A leucine exposed on a helix near the N-terminus of archaeal prefoldin subunit beta marked the site where an antibody Fv was modelled. A second helical stretch lay alongside it, and a glutamine-rich surface continued farther along its own helix. All structures and binding effects described here came from computed models of the interface, with nothing measured.

Target sequence: MTELNEEMKKELVEYQNMQQQLQLILLQKQQIQIQLNETERAEEELKKSEGKFYRFAGSVLIPKEKEVLKKELKEEKESLELRKSVIQKQEEKITERMNSVRKKFEEYGRGPGGNKSVGDEASAA

Starting design: VH: QVQLVQSGAEVKKPGASVKVSCKAFGYNFNRYTMHWVRQAPGQGLEWVGWIIPLIGLPRYAQKFQGRVTMTRDTSISTAYMELSRLRSDDTAVYYCARARGMLTSELASWGQGTMVTVSS VL: DIQMTQSPSSVSASVGDRVTIACQASQYVFNALNWYQQRPGKAPQLLIYKASTLYSGVPSRFSGSGSGTDFTLTINSLQPEDFATYYCQQIFTTQFTFGGGTKLEIK

Residues are numbered sequentially along each chain, not by an antibody convention. At the start, that leucine, target Leu12, lay against heavy Ile52, Ile55 and Leu57 of CDR-H2. In CDR-H3, heavy Met102 met target Phe105, and heavy Leu103 met target Tyr15 and Arg102. Light Tyr28, Phe30 and Phe92 covered the target helix between Gln23 and Gln30.

The first mutant, heavy Asn28Pro, was predicted to bind about as well as the starting design, which remained the current lead. The CDR-H1 asparagine had formed a hydrogen bond to the backbone of target Gly109, whereas proline found no lasting partner in a shifted pose. That bond apparently contributed little.

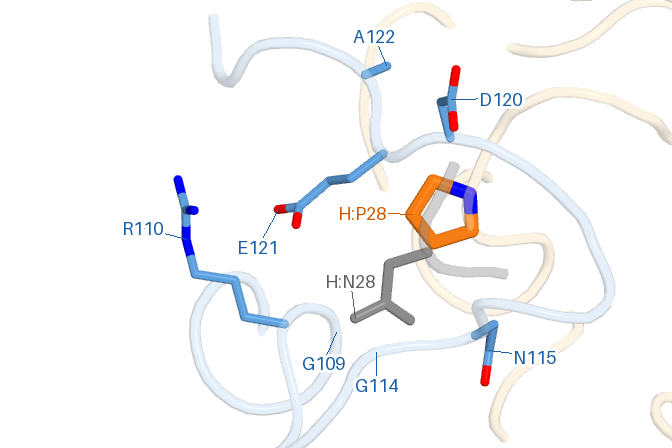
Heavy Asn28Pro is shown near target Gly109 and Arg110, with the old side chain gray, the new one orange and target residues blue. Only one of the repeated predictions is pictured each time, with dashes for its possible hydrogen bonds; only those that persist from model to model count as bonds in the text.

Heavy Arg100Tyr was expected to help, and it became the current lead. In CDR-H3, arginine had only grazed target Gly119, Ala122 and Ser123, and tyrosine made no persistent contact. The pose moved, however, bringing heavy Trp50 onto target Gln16 and heavy Ile52 and Leu54 onto target Phe105. Heavy Arg31 lost its packing against target Gly109, and heavy Leu54 left target Met8. The benefit may have come from this rearrangement, since the tyrosine's own contacts did not explain it.

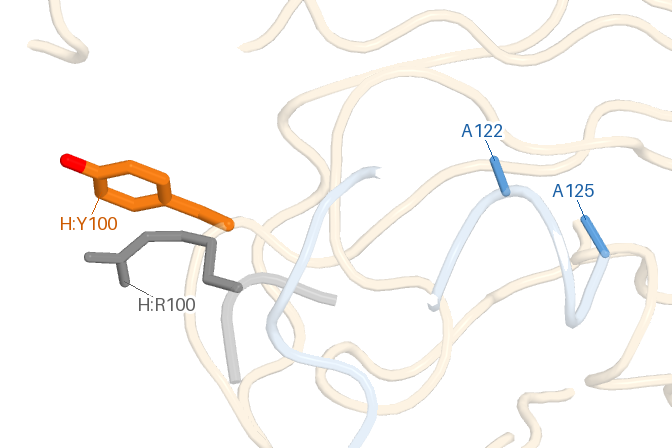
Heavy Arg100Tyr is shown with target Ala122 and Ala125.

Heavy Leu54Phe + Met102Arg brought a large predicted loss and was set aside. In the current lead, the leucine had rested against target Phe105 and Tyr108, and the methionine against target Phe105 and Glu106. The mutant could not be placed reliably, so its contacts were unknown. A bulkier ring or a new charge beside this aromatic patch could have been responsible, but neither was tested alone.

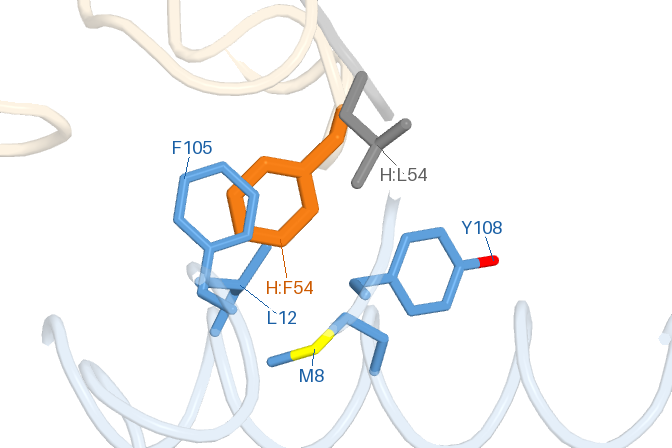
Heavy Leu54Phe is overlaid on the earlier design's pose beside target Met8, Leu12, Phe105 and Tyr108.

Heavy Arg31Lys + Met102Glu was computed to be unfavorable. In a shifted pose, the CDR-H1 lysine avoided arginine's close approach to the like-charged target Arg110, and it hydrogen-bonded to the backbone of target Phe105 and Tyr108 instead of Glu106. Glutamate retained methionine's contacts with target Phe105 and Glu106, but put a negative charge next to the latter. That repulsion was a plausible cost, although the lysine's share could not be separated. Neither mutation was kept.

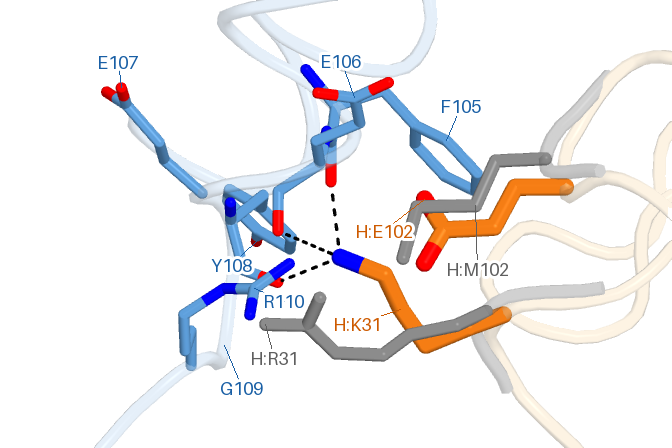
Heavy Arg31Lys + Met102Glu is shown along the target segment from Phe105 to Arg110.

Heavy Ile55Val + Leu103Phe was predicted to bind better, and both mutations entered the current lead. Valine, though smaller, kept target Lys9 and Leu12 and also reached Met8. Phenylalanine met the same target residues as leucine had, namely Leu12, Tyr15, Arg102 and Phe105, a partly aromatic setting that might suit a flat ring. As the pose adjusted, heavy Leu57 gained target Val13, while heavy Ile52 lost target Phe105 and heavy Met102 lost target Glu106. This comparison alone could not divide the credit.

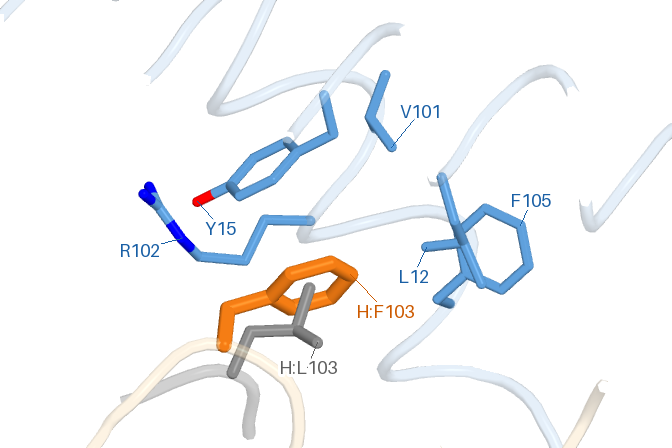
Heavy Leu103Phe is shown among target Leu12, Tyr15, Arg102 and Phe105.

Heavy Pro58Thr + Tyr100Arg gave a predicted gain and was carried forward as the current lead. Neither proline nor threonine at this CDR-H2 position held a contact with the target, and the restored arginine only brushed target Asp120. A change of pose brought light Thr94 against target Gln20. Replacing proline may have relaxed the loop, but that mutation was not isolated. Since exchanges in both directions at heavy position 100 had accompanied predicted gains, no general preference for tyrosine followed.

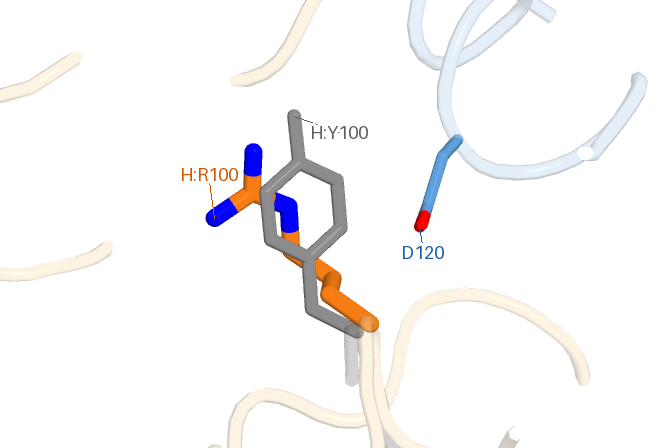
Heavy Tyr100Arg is shown with target Asp120.

Heavy Gly26Arg + light Thr93Val was computed to be roughly neutral, leaving the current lead in place. Heavy position 26 had no stable contact in either form, while the CDR-L3 valine settled against target Gln23, which threonine had only skimmed. The altered pose lost the hydrogen bonds from heavy Arg31 to the target Glu106 backbone and from heavy Arg59 to target Gln16, along with the contact between light Thr94 and target Gln20. These effects may have cancelled.

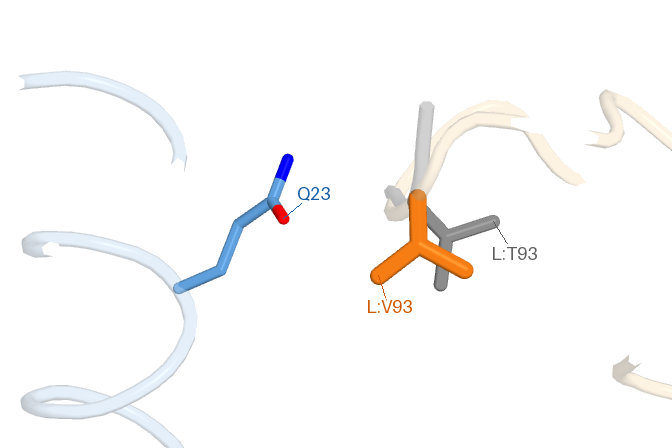
Light Thr93Val is shown beside target Gln23.

Light Tyr28Ser left predicted binding essentially unchanged and was not adopted. The CDR-L1 ring had lain against target Gln30, and serine hydrogen-bonded to the same residue, while light Phe92 lost target Leu26. Glutamine offers both a packing surface and a polar amide, which may explain why either side chain served.

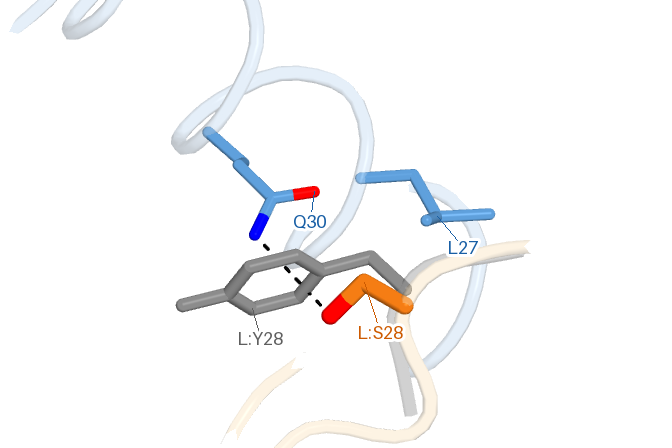
Light Tyr28Ser is shown with target Leu27 and Gln30.

Heavy Val55Ile was expected to hurt, so valine stayed. Isoleucine held target Lys9 and Leu12 but gave up Met8. This single reversal showed that valine had a predicted advantage of its own in the current lead. Both side chains are branched at the beta carbon, suggesting that one extra methylene group was enough to impair the fit against the helix.

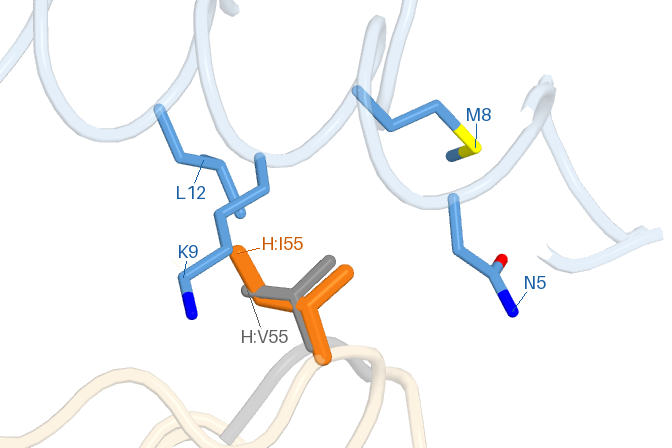
Heavy Val55Ile is shown against target Asn5, Met8, Lys9 and Leu12.

With heavy Asn28Gln, neither a gain nor a loss was predicted, and the current lead stood. Asparagine by then made only glancing contact with target Gly109 and Gly113, and the longer amide held none consistently. A salt bridge appeared between heavy Arg98 and target Asp120 without evident benefit, perhaps because water competes well for exposed charges.

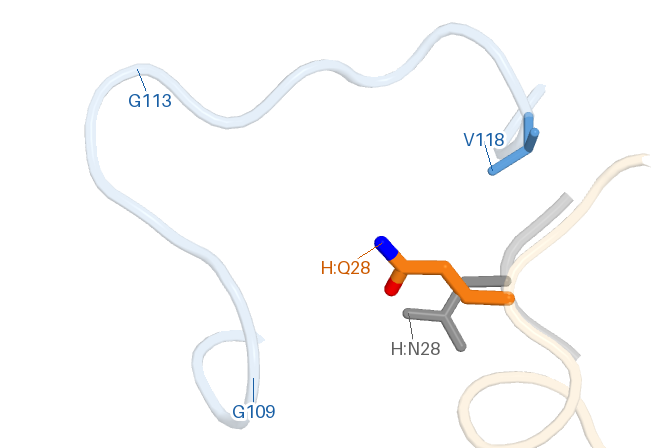
Heavy Asn28Gln is shown with target Gly109, Gly113 and Val118.

Heavy Val55Met + Phe103Met was predicted to bind far worse and was discarded. Each methionine touched the same target residues as its predecessor, but the pose moved, separating heavy Met102 from target Leu12 and light Phe30 from target Gln30. Flexible chains may have filled these sites less snugly than a compact valine and a rigid ring, although the cost of each was unresolved. Keeping the same neighbors did not guarantee the same fit.

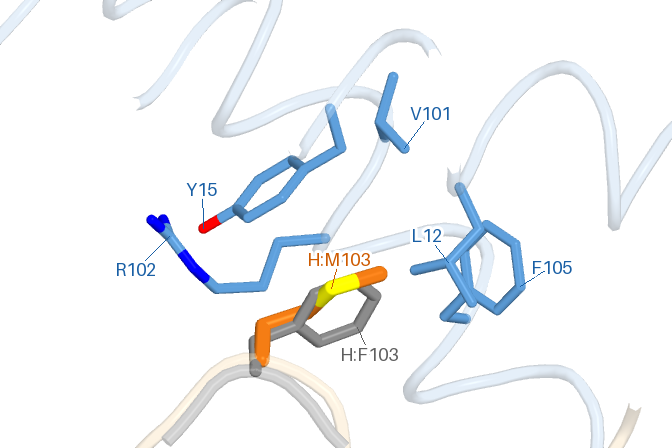
Heavy Phe103Met is shown among target Leu12, Tyr15, Arg102 and Phe105.

Light Thr93Asn was expected to make little difference and was not retained. Like threonine, asparagine scarcely reached target Gln23, and light Phe92 slipped off target Leu26 as the pose changed. Together with the earlier valine, this suggested a tolerant position at the rim of the interface.

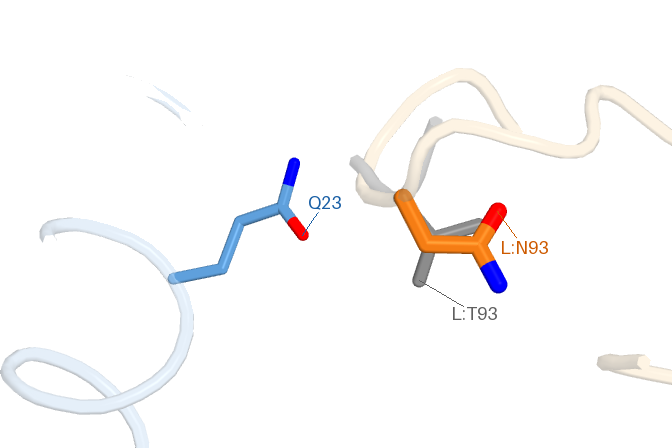
Light Thr93Asn is shown beside target Gln23.

For heavy Leu57Met + light Phe30Ile, the outcome was a predicted loss, and neither mutation was kept. Methionine preserved leucine's contacts with target Leu12 and Val13, whereas isoleucine kept target Leu26 but lacked the ring's reach to Gln30. Elsewhere, heavy Arg31 lost its bond to the target Glu106 backbone, heavy Met102 left target Leu12, and light Thr94 left target Gln20. Thinner coverage of the helices was a likely cause, and either mutation could have contributed.

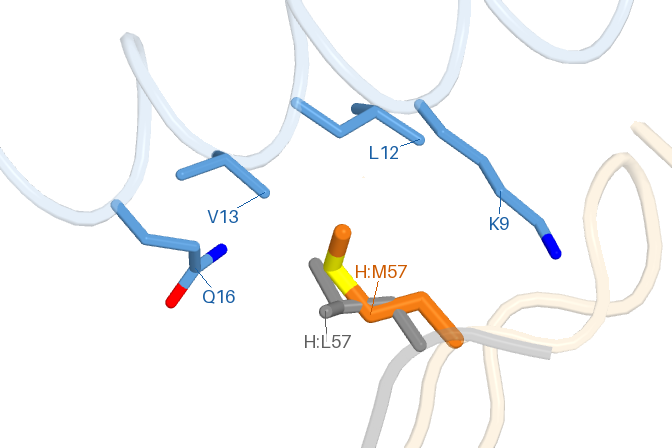
Heavy Leu57Met is shown with target Lys9, Leu12, Val13 and Gln16.

Heavy Tyr32His + Val55Leu was computed to be unfavorable relative to the current lead, which was retained. The CDR-H1 tyrosine had both leaned on and hydrogen-bonded to target Ser117, while histidine touched target Ala122 instead. Leucine kept target Met8 and Lys9 and added Asn5 and Phe105, but lost Leu12. In the shifted pose, heavy Met102 also left target Leu12, and light Phe92 left target Leu26. Looser packing around target Leu12, the missing hydrogen bond, or both may have mattered.

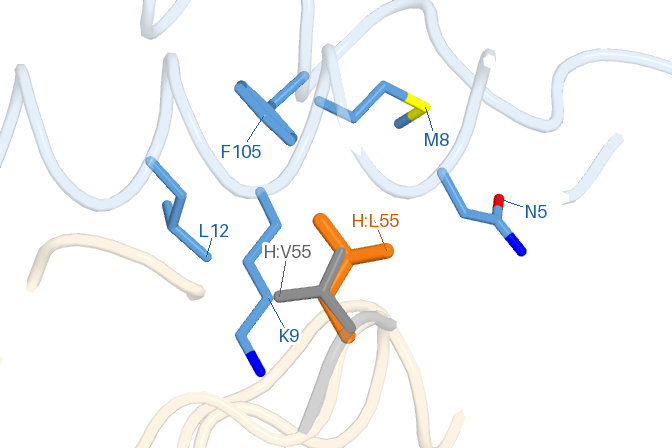
Heavy Val55Leu is shown among target Asn5, Met8, Lys9, Leu12 and Phe105.

Light Tyr55Phe was predicted to bind much like the current lead and did not replace it. Neither ring at this CDR-L2 position engaged the target consistently. Although the pose moved, removing the hydroxyl appeared to cost nothing.

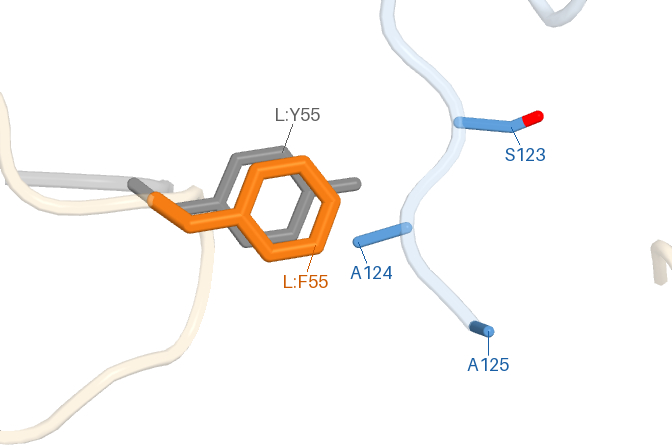
Light Tyr55Phe is shown with target Ser123, Ala124 and Ala125.

Heavy Arg31Tyr produced no appreciable change in computed binding, so arginine remained. Tyrosine gave up the hydrogen bonds to the backbone of target Glu106 and Gly109, stayed against Gly109 and added contact with target Tyr108. Light Phe92 again lost target Leu26. Aromatic packing may have compensated for the polar bonds.

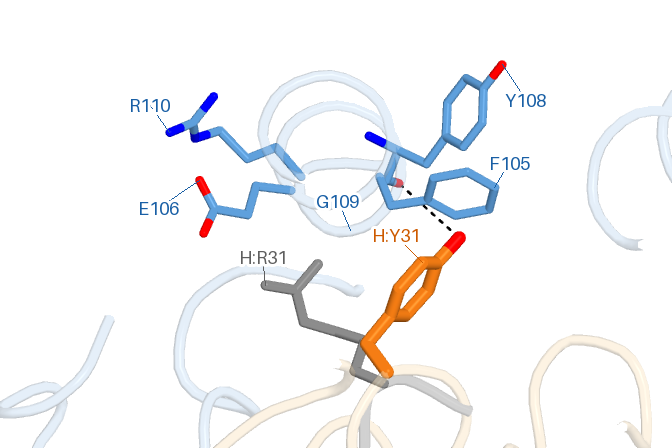
Heavy Arg31Tyr is shown near target Glu106, Tyr108 and Gly109.

The best design overall was the sixth mutant, which differed from the start by heavy Ile55Val + Pro58Thr + Leu103Phe, with heavy Arg100 restored. It was predicted to bind far better than the starting design, and its interface was modelled with moderate confidence.

Final design: VH: QVQLVQSGAEVKKPGASVKVSCKAFGYNFNRYTMHWVRQAPGQGLEWVGWIIPLVGLTRYAQKFQGRVTMTRDTSISTAYMELSRLRSDDTAVYYCARARGMFTSELASWGQGTMVTVSS VL: DIQMTQSPSSVSASVGDRVTIACQASQYVFNALNWYQQRPGKAPQLLIYKASTLYSGVPSRFSGSGSGTDFTLTINSLQPEDFATYYCQQIFTTQFTFGGGTKLEIK

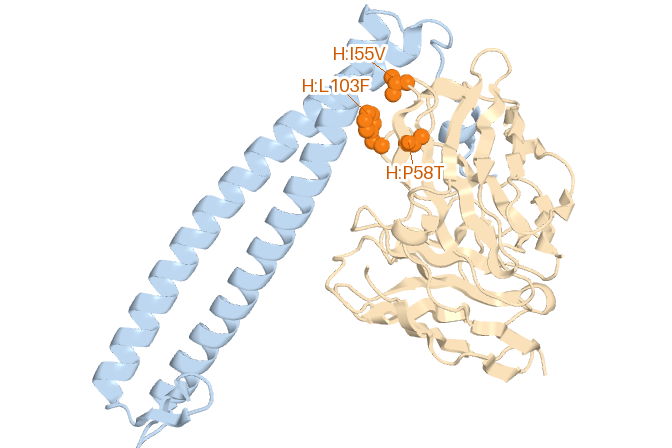
The final complex is shown with the target pale blue, the binder pale orange and the side chains of heavy Val55, Thr58 and Phe103 as orange spheres.

The predictions favored a closely fitted hydrophobic cluster around target Leu12 and Phe105, supplied by heavy Ile52, Leu54, Val55, Leu57, Met102 and Phe103. The clearest preference was for a small, branched valine at heavy position 55, since every mutant that enlarged it incurred a predicted loss. An aromatic ring at heavy 103, leucines at heavy 54 and 57, an uncharged methionine at heavy 102 and threonine at heavy 58 also belonged to the favored combinations, although the evidence came only from paired mutations. Farther along the helix, light Phe30 and Phe92 provided aromatic cover from target Gln23 to Gln30.

The periphery was more permissive, with heavy positions 28 and 31 and light positions 28, 55 and 93 accepting substitutions without predicted benefit. What the models argued against lay mostly in the core: added bulk at heavy 54 or 55, charge of either sign at heavy 102, and aliphatic replacements for the rings of heavy Phe103 and light Phe30.